# Designing a nanobody against UPF0102 protein Sden_0272

The target was UPF0102 protein Sden_0272 from Shewanella denitrificans.

Target sequence: MTTGQEAEQLARTYLEKQGLEYVAHNVRYPFGELDLVMRHQDFWVFVEVKFRTNTQFGGALQAIRPKQIQRIRKAANHYLQLNKINAPCRFDVLAIDGLQINWLQGCF

Starting nanobody, numbered sequentially like the target: QVQLVESGGGLVQAGGSLRLSCAASGSVSSMFQVGWYRQAPGKQRELVAAIFKSGSIIYADSVKGRFTLSRDNAKNTVYLQMNSLKPEDTAVYYCNVIDLEVYWGQGTQVTVSS

Backbone model:
């Protein structure tokens, strides 16, 4: 298991403890991928997991490029369509660094 | 809750060696990352070395070849062997654990005199 895969496993466990229901991970398409697919209340929650080992930058949102956001949204839309899901969704980030674990809900 | 206690810091002349210990107590669930950070006066806290759950180890470039991180899981203790110490290694060294929460030790001073 790679360190990236371990970070995703930590993120899943963290979010399950917060009351989210796990659905899937590592959903891959040629045009994008989804790290974690979760449920929270009525929402389908697509979680991007960011991991950094240093504390110099203050947060993982600085590392999310507009192109990556577009790829995530495209992958999520495809996932919802393939699974015939007619429910609201949101995009969360779980950022892990040496200072904190930061859960940013609905941040894009 | 996890409590971290560092020991082994002190004053040493350049070229010398020190071994830092970090003992973890309390309950841990995943232990994703265990390692050492350091902070010199007026500087940002920076990574020194970390070991991941997978067993992978990373080192800051400035300490590669001089510092060795090791772990004794039976004692819940992480060690940082610091050899060939330089004055620029002078800092407070903090043990760090990333589990479901982020835990820090109180810090141990390392002073390297020229």
């Amino acid at each position: 298991m790679t360190t990236g895969q371990e970070a995703e496993q930590l993120a899943r466990t963290y979010l399950e403890k917060q009351g989210l229901e796990y659905v899937a991970h590592n959903v891959r398409y040629p045009f994008g991928e989804l790290d974690l697919v979760m449920r929270h209340q009525d929402f389908w929650v697509f979680v991007e997991v960011k991991f950094r080992t240093n504390t110099q930058f203050g947060g993982a949102l600085q590392a999310i490029r507009p192109k990556q956001i577009q790829r995530i949204r495209k992958a999520a839309n495809h996932y919802l369509q393939l699974n015939k899901i007619n429910a609201p969704c949101r995009f969360d980030v779980l950022a892990i660094d040496g200072l904190q674990i930061n859960w940013l809900q609905g941040c894009f | 809750q996890v409590q971290l206690v560092e020991s082994g810091g002190g004053l040493v002349q350049a070229g010398g060696s020190l071994r830092l210990s970090c003992a973890a107590s309390g309950s841990v669930s995943s232990m994703f990352q265990v390692g050492w950070y350091r902070q010199a006066p007026g500087k940002q806290r920076e990574l020194v070395a970390a070991i991941f759950k997978s067993g992978s180890i990373i080192y800051a470039d400035s300490v590669k070849g001089r510092f060795t991180l090791s772990r004794d899981n039976a004692k819940n203790t992480v060690y940082l062997q610091m050899n060939s110490l330089k004055p620029e290694d002078t800092a407070v060294y903090y043990c760090n654990v990333i589990d479901l929460e982020v835990y820090w030790g109180q810090g141990t001073q390392v002073t390297v005199s020229s």

All structures and binding outcomes here were predicted by computation, and none was measured.

## CDR1 and CDR2

Round 1 made the substitution F32S in CDR1. The starting design, which served as the reference, could not be placed reliably on the target, so Phe32 had no assignable contacts. Swapping in serine left a weaker predicted binder, and the reference stood. The variant's placement was also uncertain, leaving no structural explanation.

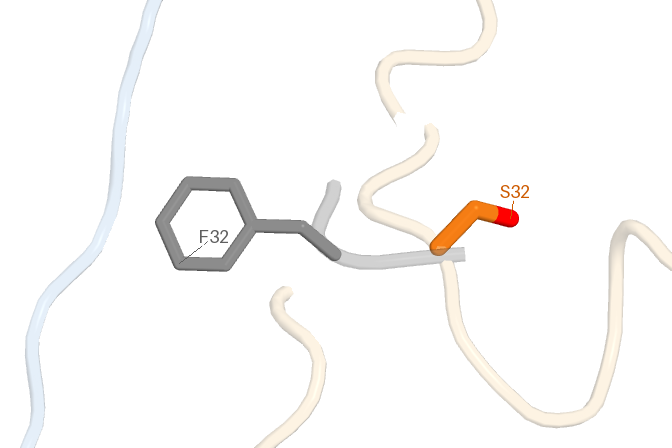
F32S, with the old binder laid onto the new pose, shows the old side chain in gray and the new in orange, while no target residue (blue in these close-ups) is near enough to appear. Each close-up shows one of several predicted models, with close polar atoms joined by dashes; some don't hold up in repeat predictions, and the text doesn't count them.

Round 2 combined Q33R in CDR1 with K53S in CDR2, again at positions without established partners. In the computational screen, the pair was predicted to weaken binding and was discarded. No dependable pose emerged, and the effects of adding one positive charge and removing another could not be separated.

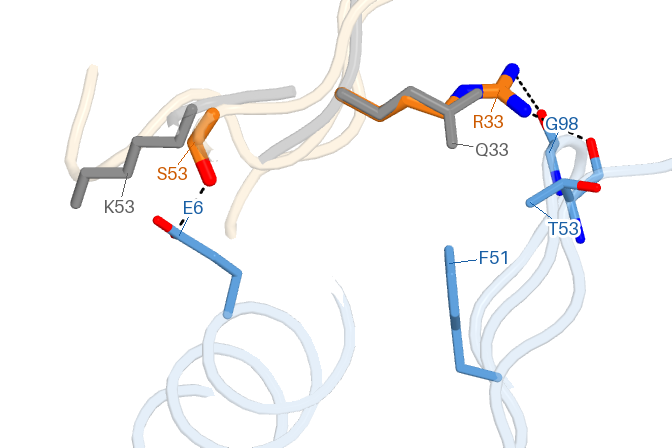
Q33R and K53S are shown with target residues Glu6, Phe51, Thr53 and Gly98.

Round 3 replaced the same unplaced Gln33 through Q33M alone. Per the model, binding moved upward, and this variant became the reference. Met33 rested against Phe51, on a target strand. A flexible, nonpolar side chain probably suited that aromatic ring better than glutamine's amide had.

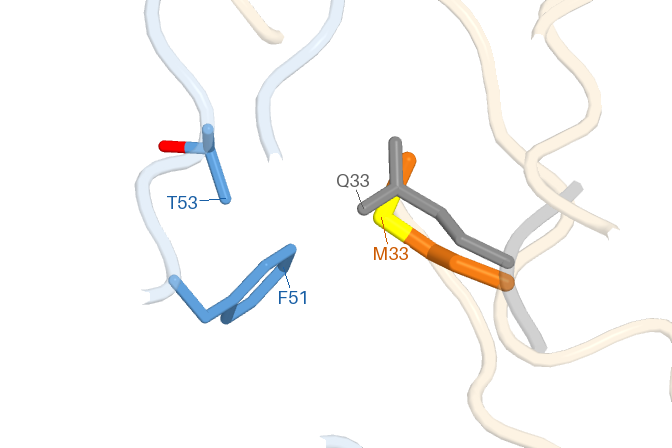
Q33M is shown with target residues Phe51 and Thr53.

## The helical face and the edges of the site

Round 4 tried L100I in CDR3, where the binder's Leu100 lay against Thr13, Tyr14 and Lys17 of a target helix. The computed verdict was a severely impaired binder, and leucine stayed. The variant lost its defined pose. Isoleucine is the same size but branches nearer the backbone, which suggested that shape mattered here as well as hydrophobicity.

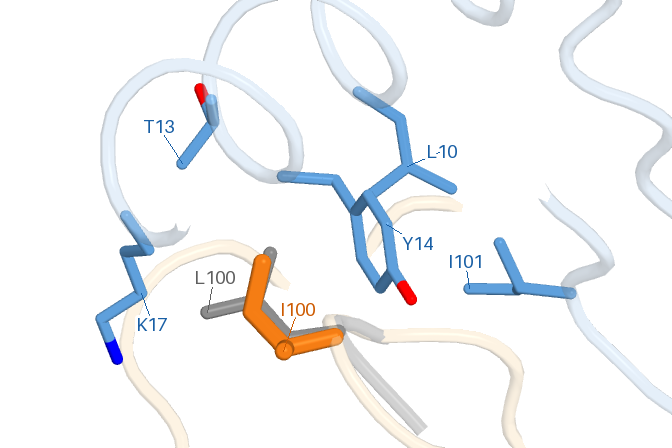
L100I is shown with target residues Leu10, Thr13, Tyr14, Lys17 and Ile101.

Round 5 introduced I58E in CDR2, where Ile58 only grazed Thr53 in a target loop. The variant was predicted to be affinity-enhancing and became the reference. Glu58 made equally slight contact, so packing did not explain the gain. A carboxylate may have been more comfortable than a hydrocarbon beside water and a threonine hydroxyl.

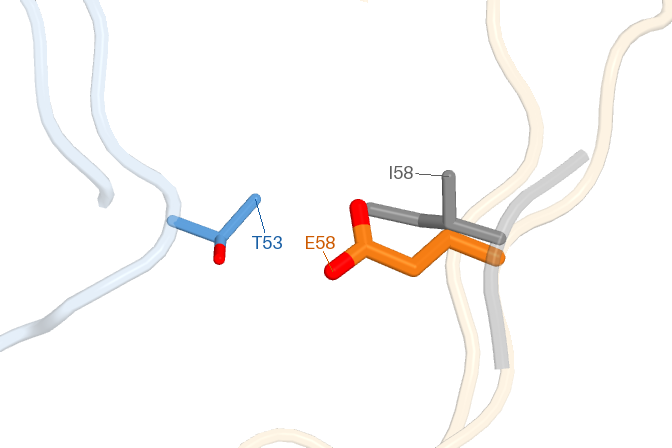
I58E is shown with the target's Thr53.

Round 6 revisited F32S, now that the binder's Phe32 was modelled against Glu6, Ala7 and Leu10 on the target's helix and Phe51 on its strand. The predicted consequence for complex formation was a large loss, and Phe32 remained. No reliable pose survived. Serine was presumably too small and polar to replace a ring that bridged helix and strand.

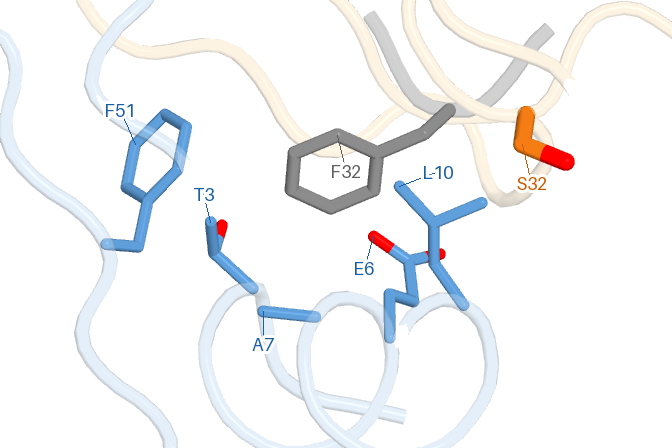
F32S is shown with target residues Thr3, Glu6, Ala7, Leu10 and Phe51.

Round 7 tested E101Y in CDR3, where the binder's Glu101 brushed the target's Ile101. Swapping in tyrosine gave a weaker predicted binder, which was set aside. Tyr101 found no consistent partner on the target, so its larger surface apparently offered nothing in exchange for the lost charge.

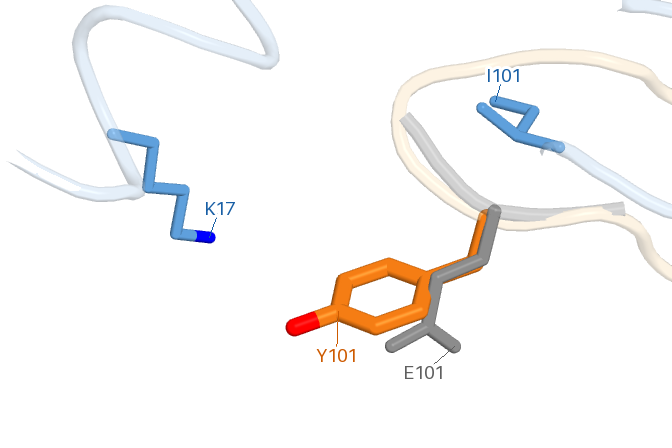
E101Y is shown with target residues Lys17 and Ile101.

Round 8 made F32Y, adding a hydroxyl to the ring that contacted the target's Glu6, Ala7, Leu10 and Phe51. The substitution was predicted to weaken binding sharply and was rejected. The binder could no longer be placed with confidence. The site may have had neither room nor a hydrogen-bonding partner for the extra group.

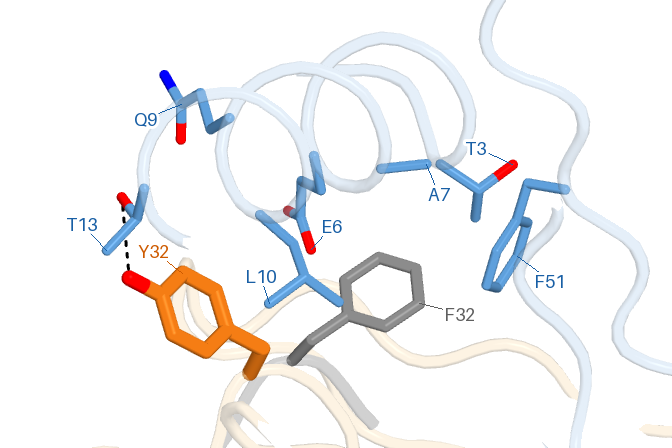
F32Y is shown with target residues including Glu6, Ala7, Gln9, Leu10 and Phe51.

Round 9 applied D99S to CDR3, where the binder's Asp99 lightly touched the target's Leu10 and Ile101. Modelled binding rose, and the variant became the reference. Ser99 kept the same marginal contacts. The benefit plausibly came from removing a charge beside two nonpolar side chains, which could not compensate a carboxylate for displaced water.

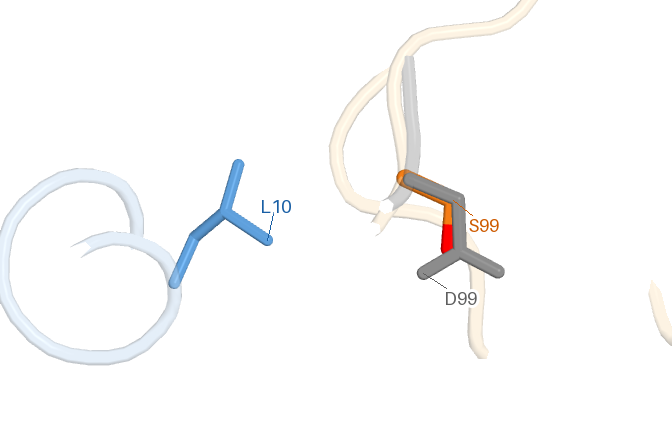
D99S is shown with the target's Leu10.

## Contacts with the target's strands and loops

Round 10 examined M33L. In the current reference, the binder's Met33 only skimmed the target's Phe51 and Thr53. The predicted verdict was an impaired binder, so methionine was kept. Leu33 did pack against Phe51, but the binder's Asn96 lost its hydrogen bond to the backbone of the target's Gly98. The branched side chain may have improved one contact while shifting the interface elsewhere.

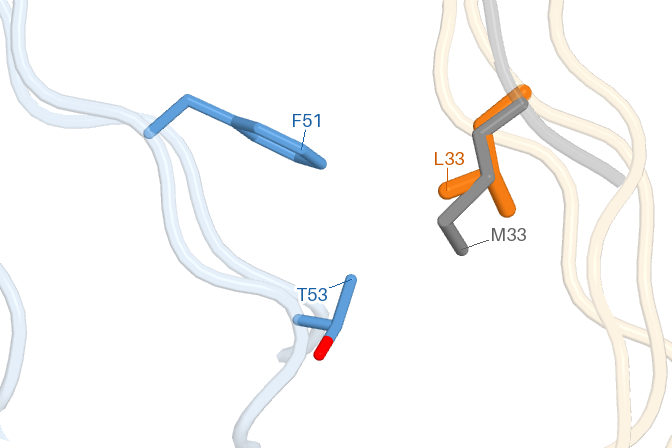
M33L is shown with target residues Phe51 and Thr53.

Round 11 made V102G in CDR3, removing the side chain that sat against the target's Leu99 and Gln100. The variant was predicted to be strongly affinity-lowering and was dropped. Its pose became uncertain, probably because glycine both gave up nonpolar contact and loosened the loop.

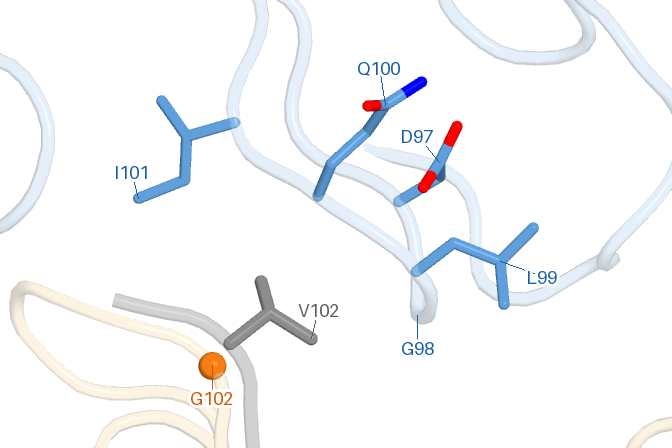
V102G is shown with target residues Asp97, Gly98, Leu99, Gln100 and Ile101.

Round 12 paired F52L in CDR2 with V102L. The binder's Phe52 had contacted the target's Thr3 and Phe51, and Val102 its Leu99 and Gln100. The computed consequence for complex formation was a loss, and neither substitution was retained.

Both leucines kept the old partners, and Leu102 also reached the target's Gly98. The binder's Tyr37, Arg45 and Lys53 gained contacts with the target's Gly98, Leu99 and Glu6, respectively. However, the binder's Leu100 left the target's Tyr14, and two hydrogen bonds disappeared: from the binder's Ser54 backbone to the target's Glu6, and from the binder's Trp104 to the target's Gly98 backbone. The losses apparently outweighed the gains, though neither substitution could be singled out.

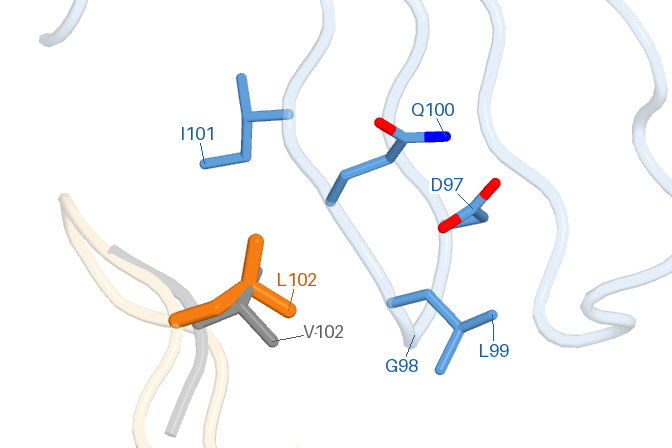
V102L is shown with target residues Asp97, Gly98, Leu99, Gln100 and Ile101.

## Position 32 and the surrounding loops

Round 13 tried F32V at the binder's contact with the target's Glu6, Ala7, Leu10 and Phe51. Swapping in valine left a far weaker predicted binder, and the reference was unchanged. No credible pose remained. Although nonpolar, valine was probably too short to span helix and strand.

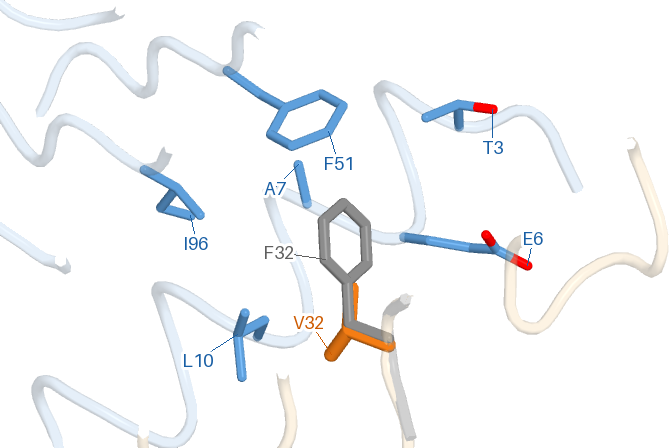
F32V, laid onto the earlier design's pose, is shown with target residues including Glu6, Ala7, Leu10 and Phe51.

Round 14 introduced E101L, again replacing the glutamate that grazed the target's Ile101. Binding was predicted to weaken greatly, and glutamate stayed. Leu101 made the same faint contact, so the contacts did not account for the drop. Together with E101Y, the result hinted that this position favored charge or polarity over nonpolar bulk.

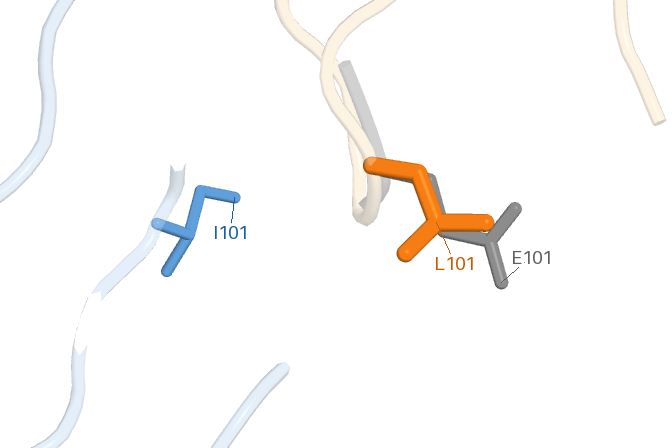
E101L is shown with the target's Ile101.

Round 15 tested F32L, exchanging the ring beside the target's Glu6, Ala7, Leu10 and Phe51 for a large aliphatic group. Per the model, binding fell steeply, and the variant was discarded. The pose was again unresolved, suggesting that leucine could not substitute for a broad, flat aromatic surface.

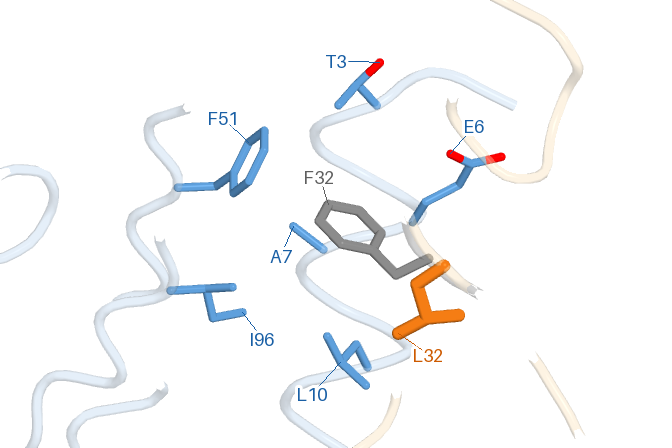
F32L, laid onto the earlier design's pose, is shown with target residues including Glu6, Ala7, Leu10 and Phe51.

Round 16 repeated F32Y on a reference that now carried Ser99, with Phe32 still touching the same four target residues. The computed verdict was a badly impaired binder, so phenylalanine was kept. Once more there was no trustworthy pose, supporting the inference that the site tolerated a hydroxyl poorly.

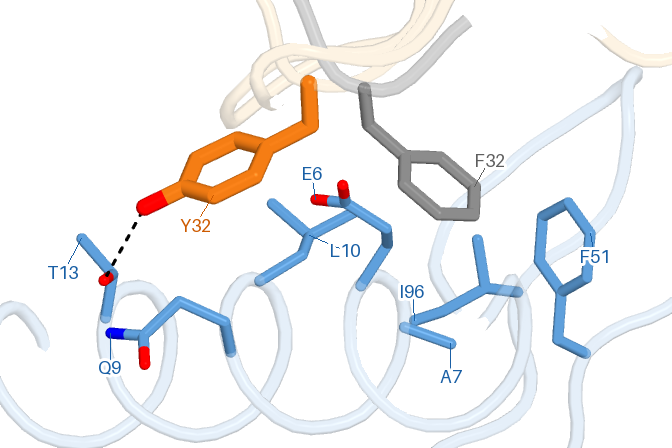
F32Y is shown with target residues including Glu6, Ala7, Leu10, Phe51 and Ile96.

Round 17 combined M31F in CDR1 with F52L. The binder's Met31 had no persistent target contact, while Phe52 lay against the target's Thr3 and Phe51. The pair was predicted to be affinity-enhancing, and the variant became the reference.

Phe31 likewise found no stable partner, whereas Leu52 kept both contacts and added the target's Thr53. The binder's Lys53 packed against the target's Glu6 and formed a salt bridge with it, and the binder's Tyr37 met the target's Gly98. The two hydrogen bonds lost in round 12 were lost here too, but Leu100 kept its contact with the target's Tyr14. That retained contact and the salt bridge may explain the different outcomes, although neither substitution was tested alone.

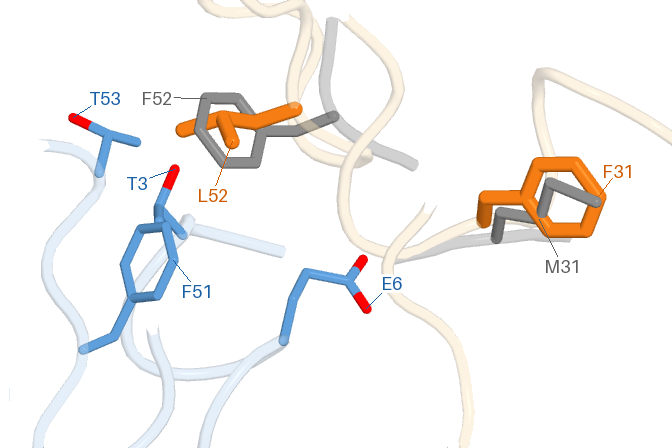
F52L and M31F are shown with target residues Thr3, Glu6, Phe51 and Thr53.

## The resulting complex

The best design came from round 17 and carried M31F, Q33M, F52L, I58E and D99S. It was predicted to bind far better than the starting nanobody, with moderate confidence in its modelled interface.

Final sequence: QVQLVESGGGLVQAGGSLRLSCAASGSVSSFFMVGWYRQAPGKQRELVAAILKSGSIEYADSVKGRFTLSRDNAKNTVYLQMNSLKPEDTAVYYCNVISLEVYWGQGTQVTVSS

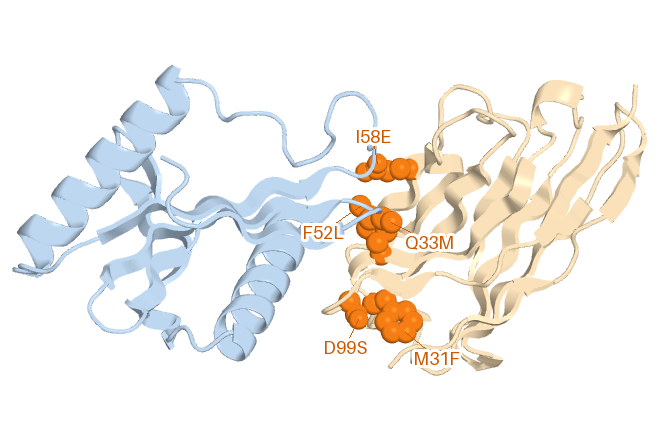
The whole final complex is shown with the target in pale blue, the binder in pale orange and the side chains that differ from the start as orange spheres.

## What the target wanted from a binder

The predictions favored three nonpolar anchors on the binder: Phe32 between the target's helix and Phe51, Leu100 against its Thr13 and Tyr14, and Val102 against its Leu99 and Gln100. The binder's Ile98 added packing on the target's Ile96, Gly98 and Ile101, and Leu52 on its Thr3, Phe51 and Thr53.

Polar contacts surrounded these anchors in the final model. The binder's Lys53 paired with the target's Glu6. Hydrogen bonds ran from the binder's Ser54 to the target's Thr3, from Glu58 to its Thr53, from Tyr37 to that threonine's backbone, and from Asn96 to its Gly98 backbone. Most of these residues were never varied alone, so their individual importance remained uncertain.

At the binder's lighter contacts, the predictions favored flexible methionine at 33, glutamate at 58 and 101, and small, neutral serine at 99. They argued against smaller or hydroxyl-bearing replacements for Phe32, branching near the backbone at 100, glycine at 102, and nonpolar bulk at 101.